Q: What is the target, and how does the starting design sit on it?

A: The target is a bacterial protein of the SCP-2 sterol transfer family, and the design is a 77-residue helical minibinder.

Target sequence: MSLKLFSEPWIKKLQQLWNEDPKMLKNLQKIDFYSYIGYGLKGEEHPRAFIYVDNGKVVEASEWDGEALNWDLRADRGSWENWLKEGFGLAHLGKAVTTGELVFVSGDYRQMVRNVRLSLPFLRHFELMAKIKTDYNV

Starting design: SEPVSEEGITELFNLMEKFLIKFVDDDSVVKQLDFILYKNFIVIPILKQNKELYDELKSYIENDDIDGIESFLKIHA

A model of the two together, with the target as the first chain:
Amino acid sequence: MSLKLFSEPWIKKLQQLWNEDPKMLKNLQKIDFYSYIGYGLKGEEHPRAFIYVDNGKVVEASEWDGEALNWDLRADRGSWENWLKEGFGLAHLGKAVTTGELVFVSGDYRQMVRNVRLSLPFLRHFELMAKIKTDYNV
Amino acid sequence: SEPVSEEGITELFNLMEKFLIKFVDDDSVVKQLDFILYKNFIVIPILKQNKELYDELKSYIENDDIDGIESFLKIHA
Repeated sequence: MSLKLFSEPWIKKLQQLWNEDPKMLKNLQKIDFYSYIGYGLKGEEHPRAFIYVDNGKVVEASEWDGEALNWDLRADRGSWENWLKEGFGLAHLGKAVTTGELVFVSGDYRQMVRNVRLSLPFLRHFELMAKIKTDYNV
Repeated sequence: SEPVSEEGITELFNLMEKFLIKFVDDDSVVKQLDFILYKNFIVIPILKQNKELYDELKSYIENDDIDGIESFLKIHA
């Protein structure tokens, strides 16, 4: 069954895939990664979903309902679809940030690119999202 | 100096990504190459306009030349 992008079932599936992935956990736990991360579309007042990461593990994943966020990531629906279907690597990140295709409504991408043990999980969690059977008509 | 194509820049990023995945578990390499991604993004505009520098950095990455990468980024980033 296809899950709508950034819906509650969708973001909870991401939580499951993240917490099962040794590569995600290993690197993020080495840096004791802690963050509230929101996801959504450009032009919308609010993100649609968020995750709460504590010591590298997603401990909460839900539709956004007013939570304060460290990072708030937005892109057009088509950009999310393209990245998740075609792949998202270091070259894509560089282009997306410089062209504004990926927008940080809050947060600073420089924190992510300064620490390789955060940068590689950042790229990888797009790969995990790609494993979710997703309905992009949102 | 000769410019570098977008395809060349993409190739360099792909090589850097593979390199980082290979060495992310090596605490000494990670410490030696502190801020490596940040510095790599800083040098991209320079590399786009200078194929000789592009070829130099690409060679260090392809050969796992940790010291070469470090020295290059200290000079140009």

All structures and binding effects here are computed predictions, not experimental measurements.

From the binder's first helix, Phe13, Met16 and Glu17 gather around the target's Leu90, while Leu20, Ile21 and Val24 meet its Leu120. In the following loop, Asp25 and Asp27 form salt bridges with the target's Lys26 and Arg117. The second helix lays Val30, Phe35, Leu37, Tyr38 and Phe41 mainly along the target's stretch from Arg110 to Arg117. Each step alters the template, meaning the best design so far, and is judged against it.

Q: What happens with the binder's Val24 to Lys and Phe41 to Leu?

A: Predicted binding is sharply reduced, and no reliable bound arrangement emerges. Val24 had rested against the target's Val116 and Leu120, and Phe41 against its Leu90, Gly94 and Val113. Adding charge at one greasy patch and removing bulk at another could both contribute.

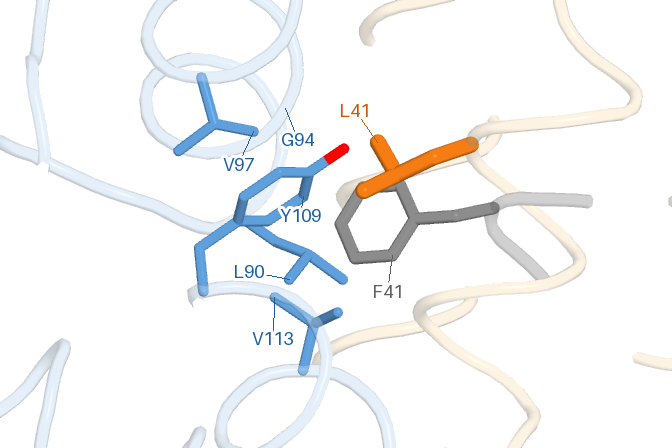
Phe41 to Leu near the target's Leu90, Gly94 and Val113, with the old side chain gray, the new one orange and target residues blue. The close-ups each come from a single predicted structure, whose polar contacts are dashed; only those that persist from model to model count as bonds in the text.

Q: And Phe41 to Leu alone?

A: It is predicted to weaken binding, though less than the pair. Leucine keeps the target's Val113 but loses Leu90 and Gly94. Glycine has no side chain, so it probably leaves a surface that a broad, flat ring covers better.

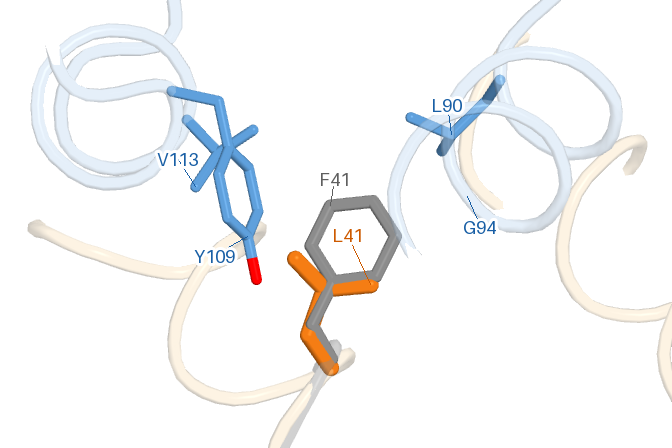
Phe41 to Leu beside the target's Leu90, Gly94, Tyr109 and Val113.

Q: What about Leu20 to Asp, in the first helix?

A: The calculation strongly disfavors it and cannot place the binder with confidence. Leu20 had nestled against the target's Val116 and Leu120. A carboxylate there would likely shed its water without finding a polar partner.

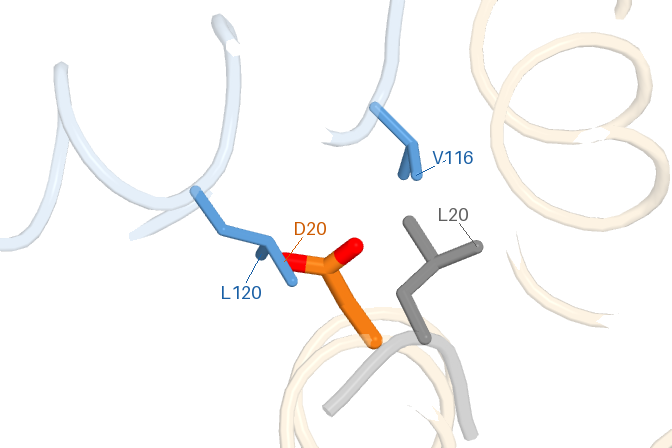
Leu20 to Asp, overlaid on the earlier design's pose, near the target's Val116 and Leu120.

Q: Suppose Glu17 goes to Asp and Leu20 to Met?

A: This is expected to be a much weaker binder, with no dependable pose. Glu17 had hydrogen-bonded to the backbone of the target's Leu90, which the shorter aspartate may not reach. Methionine stays nonpolar but lacks leucine's branched shape. Either substitution could be responsible.

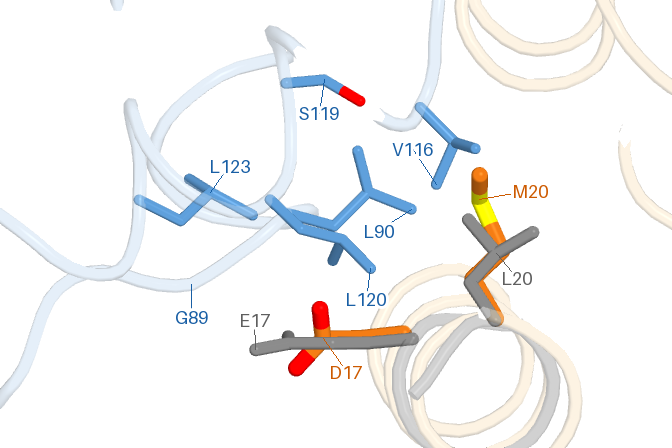
Leu20 to Met and Glu17 to Asp, with the target's Leu90, Val116, Leu120 and Leu123.

Q: How does Leu20 to Arg fare?

A: It is predicted to diminish binding severely, and the binder's placement is again uncertain. With both charges disfavored, the target's Val116 and Leu120 appear to need a nonpolar neighbor.

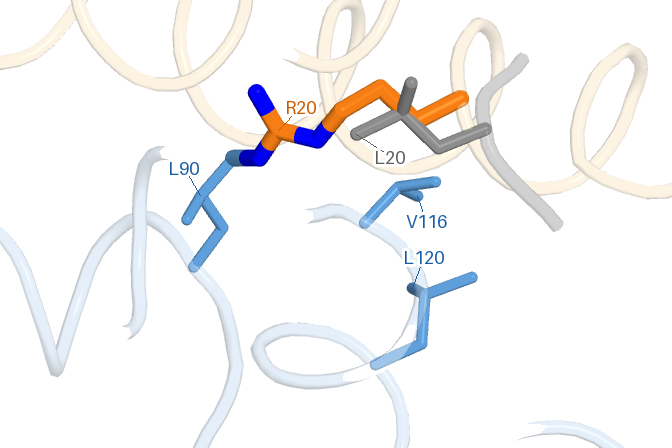
Leu20 to Arg among the target's Leu90, Val116 and Leu120.

Q: What comes of Glu6 to Asp with Val30 to Ile?

A: Predicted binding is improved, and this becomes the template. Position 6, in the first helix, has no lasting target contact either way. Val30 had leaned on the target's Val116 and Arg117, whereas Ile30 only grazes Arg117. The binder's Tyr38 also loses a backbone hydrogen bond to the target's Val113. These contacts do not explain the gain, and neither substitution can be credited alone.

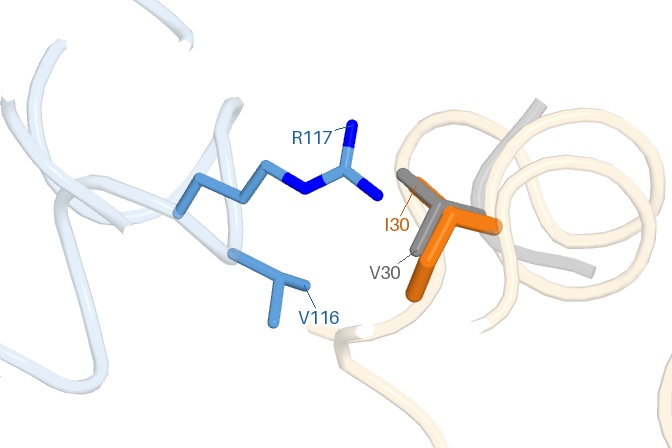
Val30 to Ile next to the target's Val116 and Arg117.

Q: What of Ile21 to Leu with Phe41 to Met?

A: Together they are predicted to weaken binding greatly. Leu21 touches the target's Leu120 just as isoleucine did, but Met41 keeps only Val113, giving up Leu90 and Gly94. That echoes leucine at 41 and suggests the ring matters, although Leu21 may share the cost.

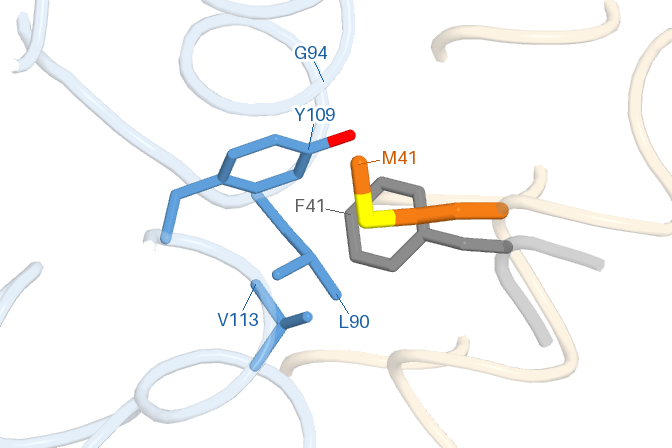
Phe41 to Met facing the target's Leu90, Gly94, Tyr109 and Val113.

Q: And Met16 to Phe, in the first helix?

A: Predicted binding is greatly reduced. Both side chains touch the target's Leu90, so the contacts offer no explanation. A rigid ring may simply fit less well than a flexible chain.

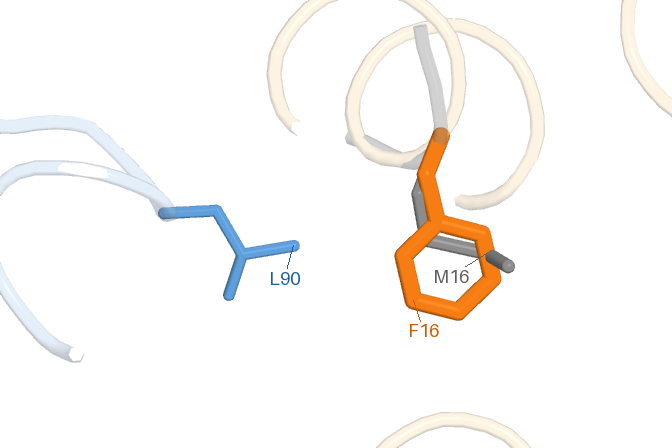
Met16 to Phe alongside the target's Leu90.

Q: What if Tyr38 goes to Ile and Phe41 to Leu?

A: The pair is heavily disfavored by the calculation. In the second helix, Ile38 retains the target's Arg110 and Val113 but loses Arg114, and Leu41 reaches only Gly94. The binder's Ile30 picks up the target's Val116, while its Asp25 rests less against Lys26. Removing both rings probably leaves this face poorly covered.

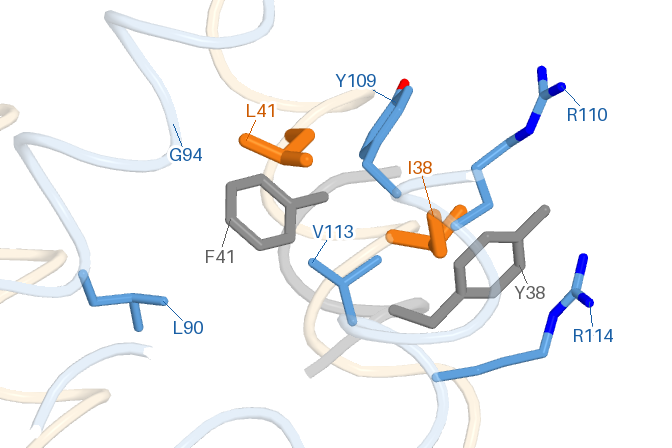
Tyr38 to Ile and Phe41 to Leu, with the target's Leu90, Gly94, Arg110, Val113 and Arg114.

Q: How about Leu37 to Thr, in the same helix?

A: A far weaker binder is expected. Leucine had bridged the target's Leu90 and Val113, and the shorter, more polar threonine meets only Val113. Elsewhere the binder's Ile30 gains Val116, Phe41 gains Leu93, and Tyr38 recovers its backbone bond, but these apparently cannot replace that nonpolar bridge.

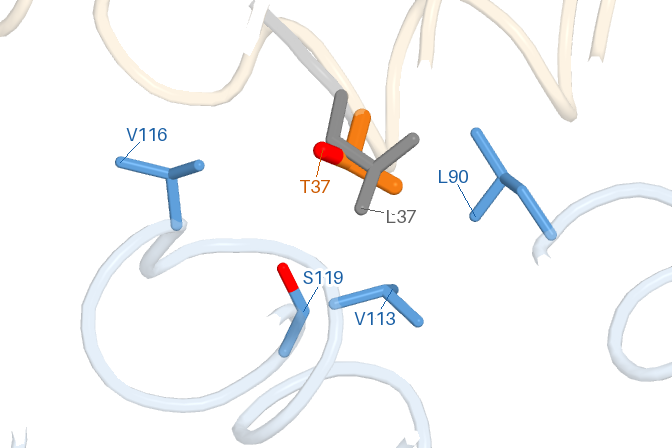
Leu37 to Thr near the target's Leu90, Val113 and Val116.

Q: What do Val24 to Tyr and Tyr38 to Trp do?

A: They are predicted to diminish binding substantially. Tyr24 keeps valine's contacts, adds the target's Val116, and forms new hydrogen bonds to its Asn27 and the backbone of Arg117. Trp38 has the same partners as tyrosine, and the binder's Asp27 gains a salt bridge to the target's Lys30. However, the binder's Ile21 leaves Leu120 and Asp25 loosens against Lys26, so the extra bulk may displace its neighbors.

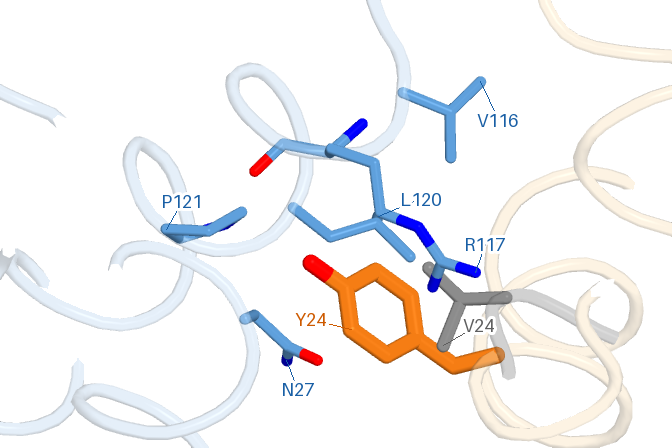
Val24 to Tyr amid the target's Asn27, Val116, Arg117 and Leu120.

Q: And Leu20 to Phe?

A: Predicted binding is reduced, though less drastically than with a charge there. The ring keeps the target's Val116 and Leu120 and adds Leu90. The binder's Tyr38 regains its backbone bond, while Asp25 lies less closely against the target's Lys26. Shape seems to matter here as well as nonpolar character.

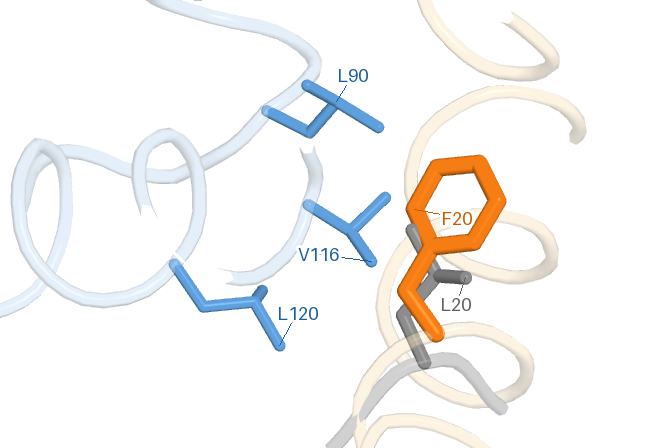
Leu20 to Phe with the target's Leu90, Val116 and Leu120.

Q: What happens with Asp25 to Tyr, in the loop?

A: It is strongly disfavored by the calculation. Tyrosine still touches the target's Lys26 and adds a hydrogen bond to its Asn27, but the salt bridge with Lys26 is gone. This lysine-rich edge probably prefers a negative charge.

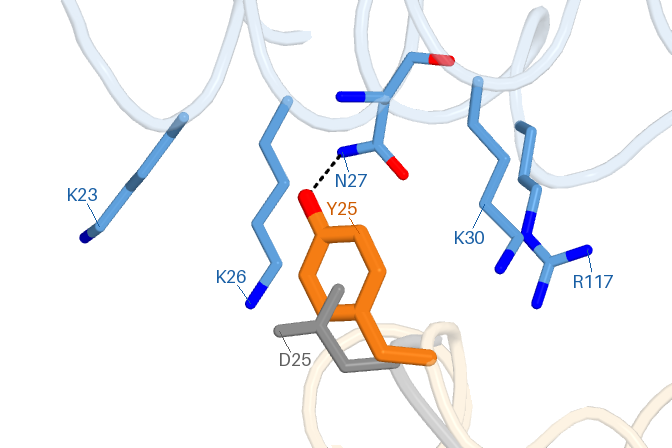
Asp25 to Tyr near the target's Lys26, Asn27 and Lys30.

Q: What about Asp34 to Asn, in the second helix?

A: This substitution is predicted to boost binding, and it is carried into the template. Aspartate had no stable target contact, whereas asparagine lies against the target's Arg114 and hydrogen-bonds to the backbone of Val116. Its neutral amide can donate a hydrogen bond and is easier to bury, which may explain the gain.

Nearby, the binder's Ile30 settles against Arg117, Leu37 reaches Val116, and the backbone of Asp25 bonds to the target's Lys30. In exchange, Phe35 leaves Arg114, and Tyr38 leaves Arg110 and Val113.

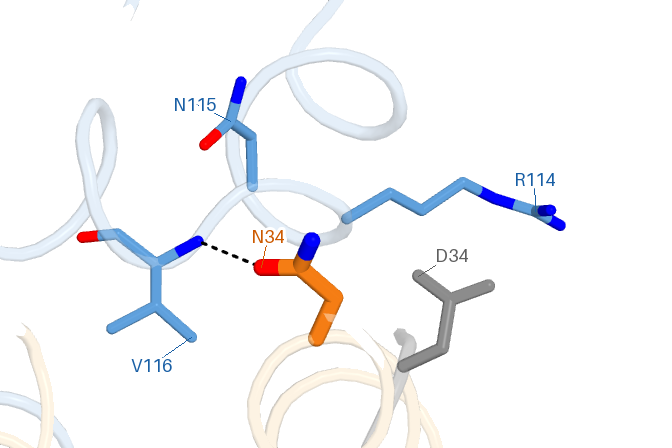
Asp34 to Asn beside the target's Arg114, Asn115 and Val116.

Q: And the binder's Asp27 to Asn, in the loop?

A: Predicted binding is essentially unchanged, so the template stays. The salt bridge to the target's Arg117 becomes a hydrogen bond, and the binder's Asp25 gains a salt bridge to the target's Lys30. These shifts may offset each other.

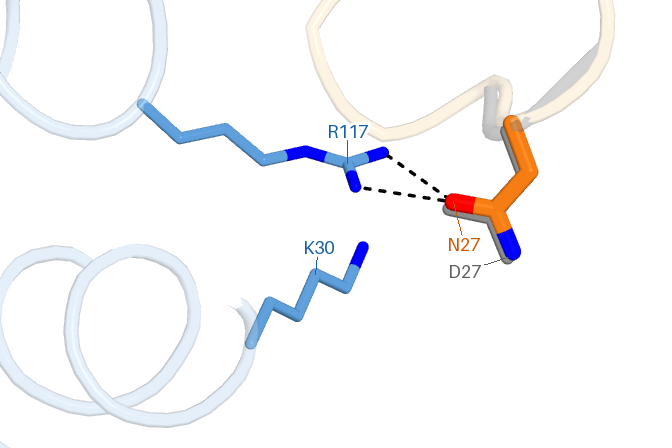
Asp27 to Asn by the target's Lys30 and Arg117.

Q: How do Thr10 to Val and Ile69 to Ala fare?

A: The calculation finds little difference, and neither is kept. Val10, in the first helix, makes a new nonpolar contact with the target's Ala91, while position 69, in the fourth helix, has no persistent target contact. The binder's Asp25 trades its backbone bond to the target's Lys30 for a salt bridge, and Val24 loses the target's Asn27. The changes seem to balance.

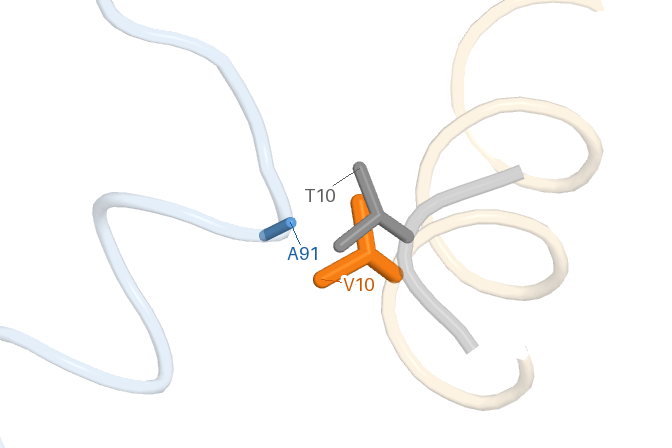
Thr10 to Val near the target's Ala91.

Q: What about Leu20 to Gln with Asp26 to Phe?

A: The pair is predicted to weaken binding markedly, leaving no trustworthy pose. The loop residue Asp26 had only brushed the target's Arg117. A polar glutamine facing Val116 and Leu120 is the likelier cause, though the added ring may contribute.

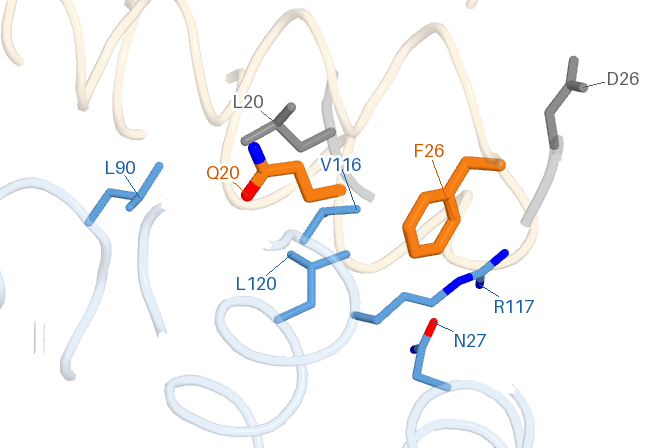
Leu20 to Gln and Asp26 to Phe, with the target's Val116, Arg117 and Leu120.

Q: And Leu20 to Arg with Ile21 to Asp?

A: This is expected to be a far weaker binder, again without a settled pose. Both original residues had covered the target's Leu120, and both are now charged. Arg20 alone was already strongly disfavored, so the share of Asp21 is unknown.

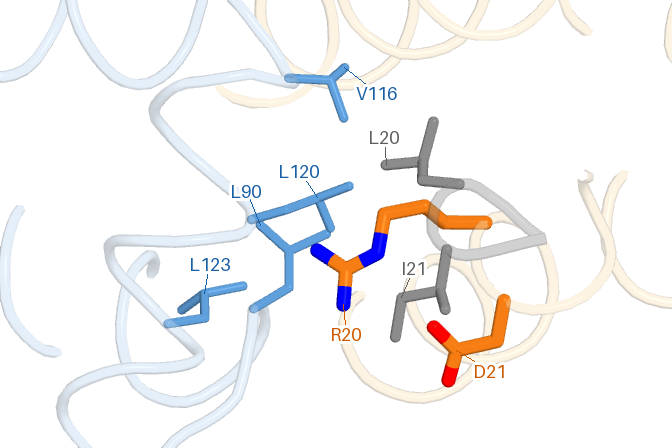
Leu20 to Arg and Ile21 to Asp around the target's Val116, Leu120 and Leu123.

Q: Which design comes out best?

A: The one carrying Glu6 to Asp, Val30 to Ile and Asp34 to Asn. Its predicted binding is greatly improved over the start, and its interface is modelled with confidence.

Final design: SEPVSDEGITELFNLMEKFLIKFVDDDSVIKQLNFILYKNFIVIPILKQNKELYDELKSYIENDDIDGIESFLKIHA

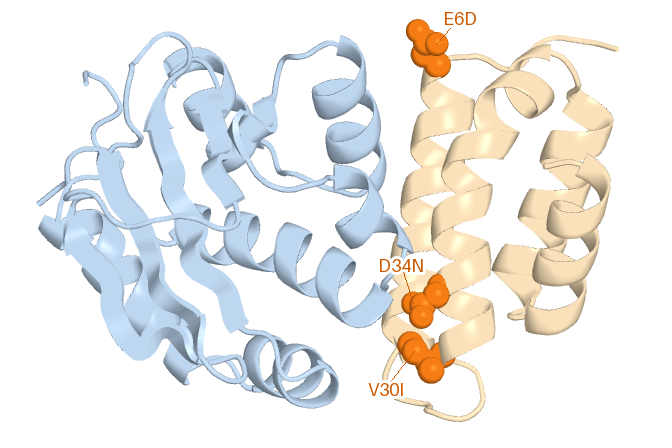
The final complex, with the target pale blue, the binder pale orange and side chains that differ from the start as orange spheres.

Q: So what does this target want from a binder?

A: The predictions favor a closely fitted nonpolar core over the target's Leu90, Val113, Val116 and Leu120. On the binder, that means leucine at 20 and 37, flexible methionine at 16 and an aromatic ring at 41. Phe13, Glu17, Ile21, Val24 and Tyr38 also line the interface, but none is varied alone, so their individual needs are less certain.

Around that core, the predictions favor an acid at 25 for the target's Lys26 and a neutral amide at 34 for the backbone of its Val116. Binder position 27 accepts either aspartate or asparagine opposite the target's Arg117, and Ile30 is favored together with Asp6.

They argue against charge at 20, rings at 16, 20 or 25, a small polar residue at 37, and losing the ring at 41. Extra contacts alone are a poor guide, since several variants gain them and are still predicted to bind more weakly.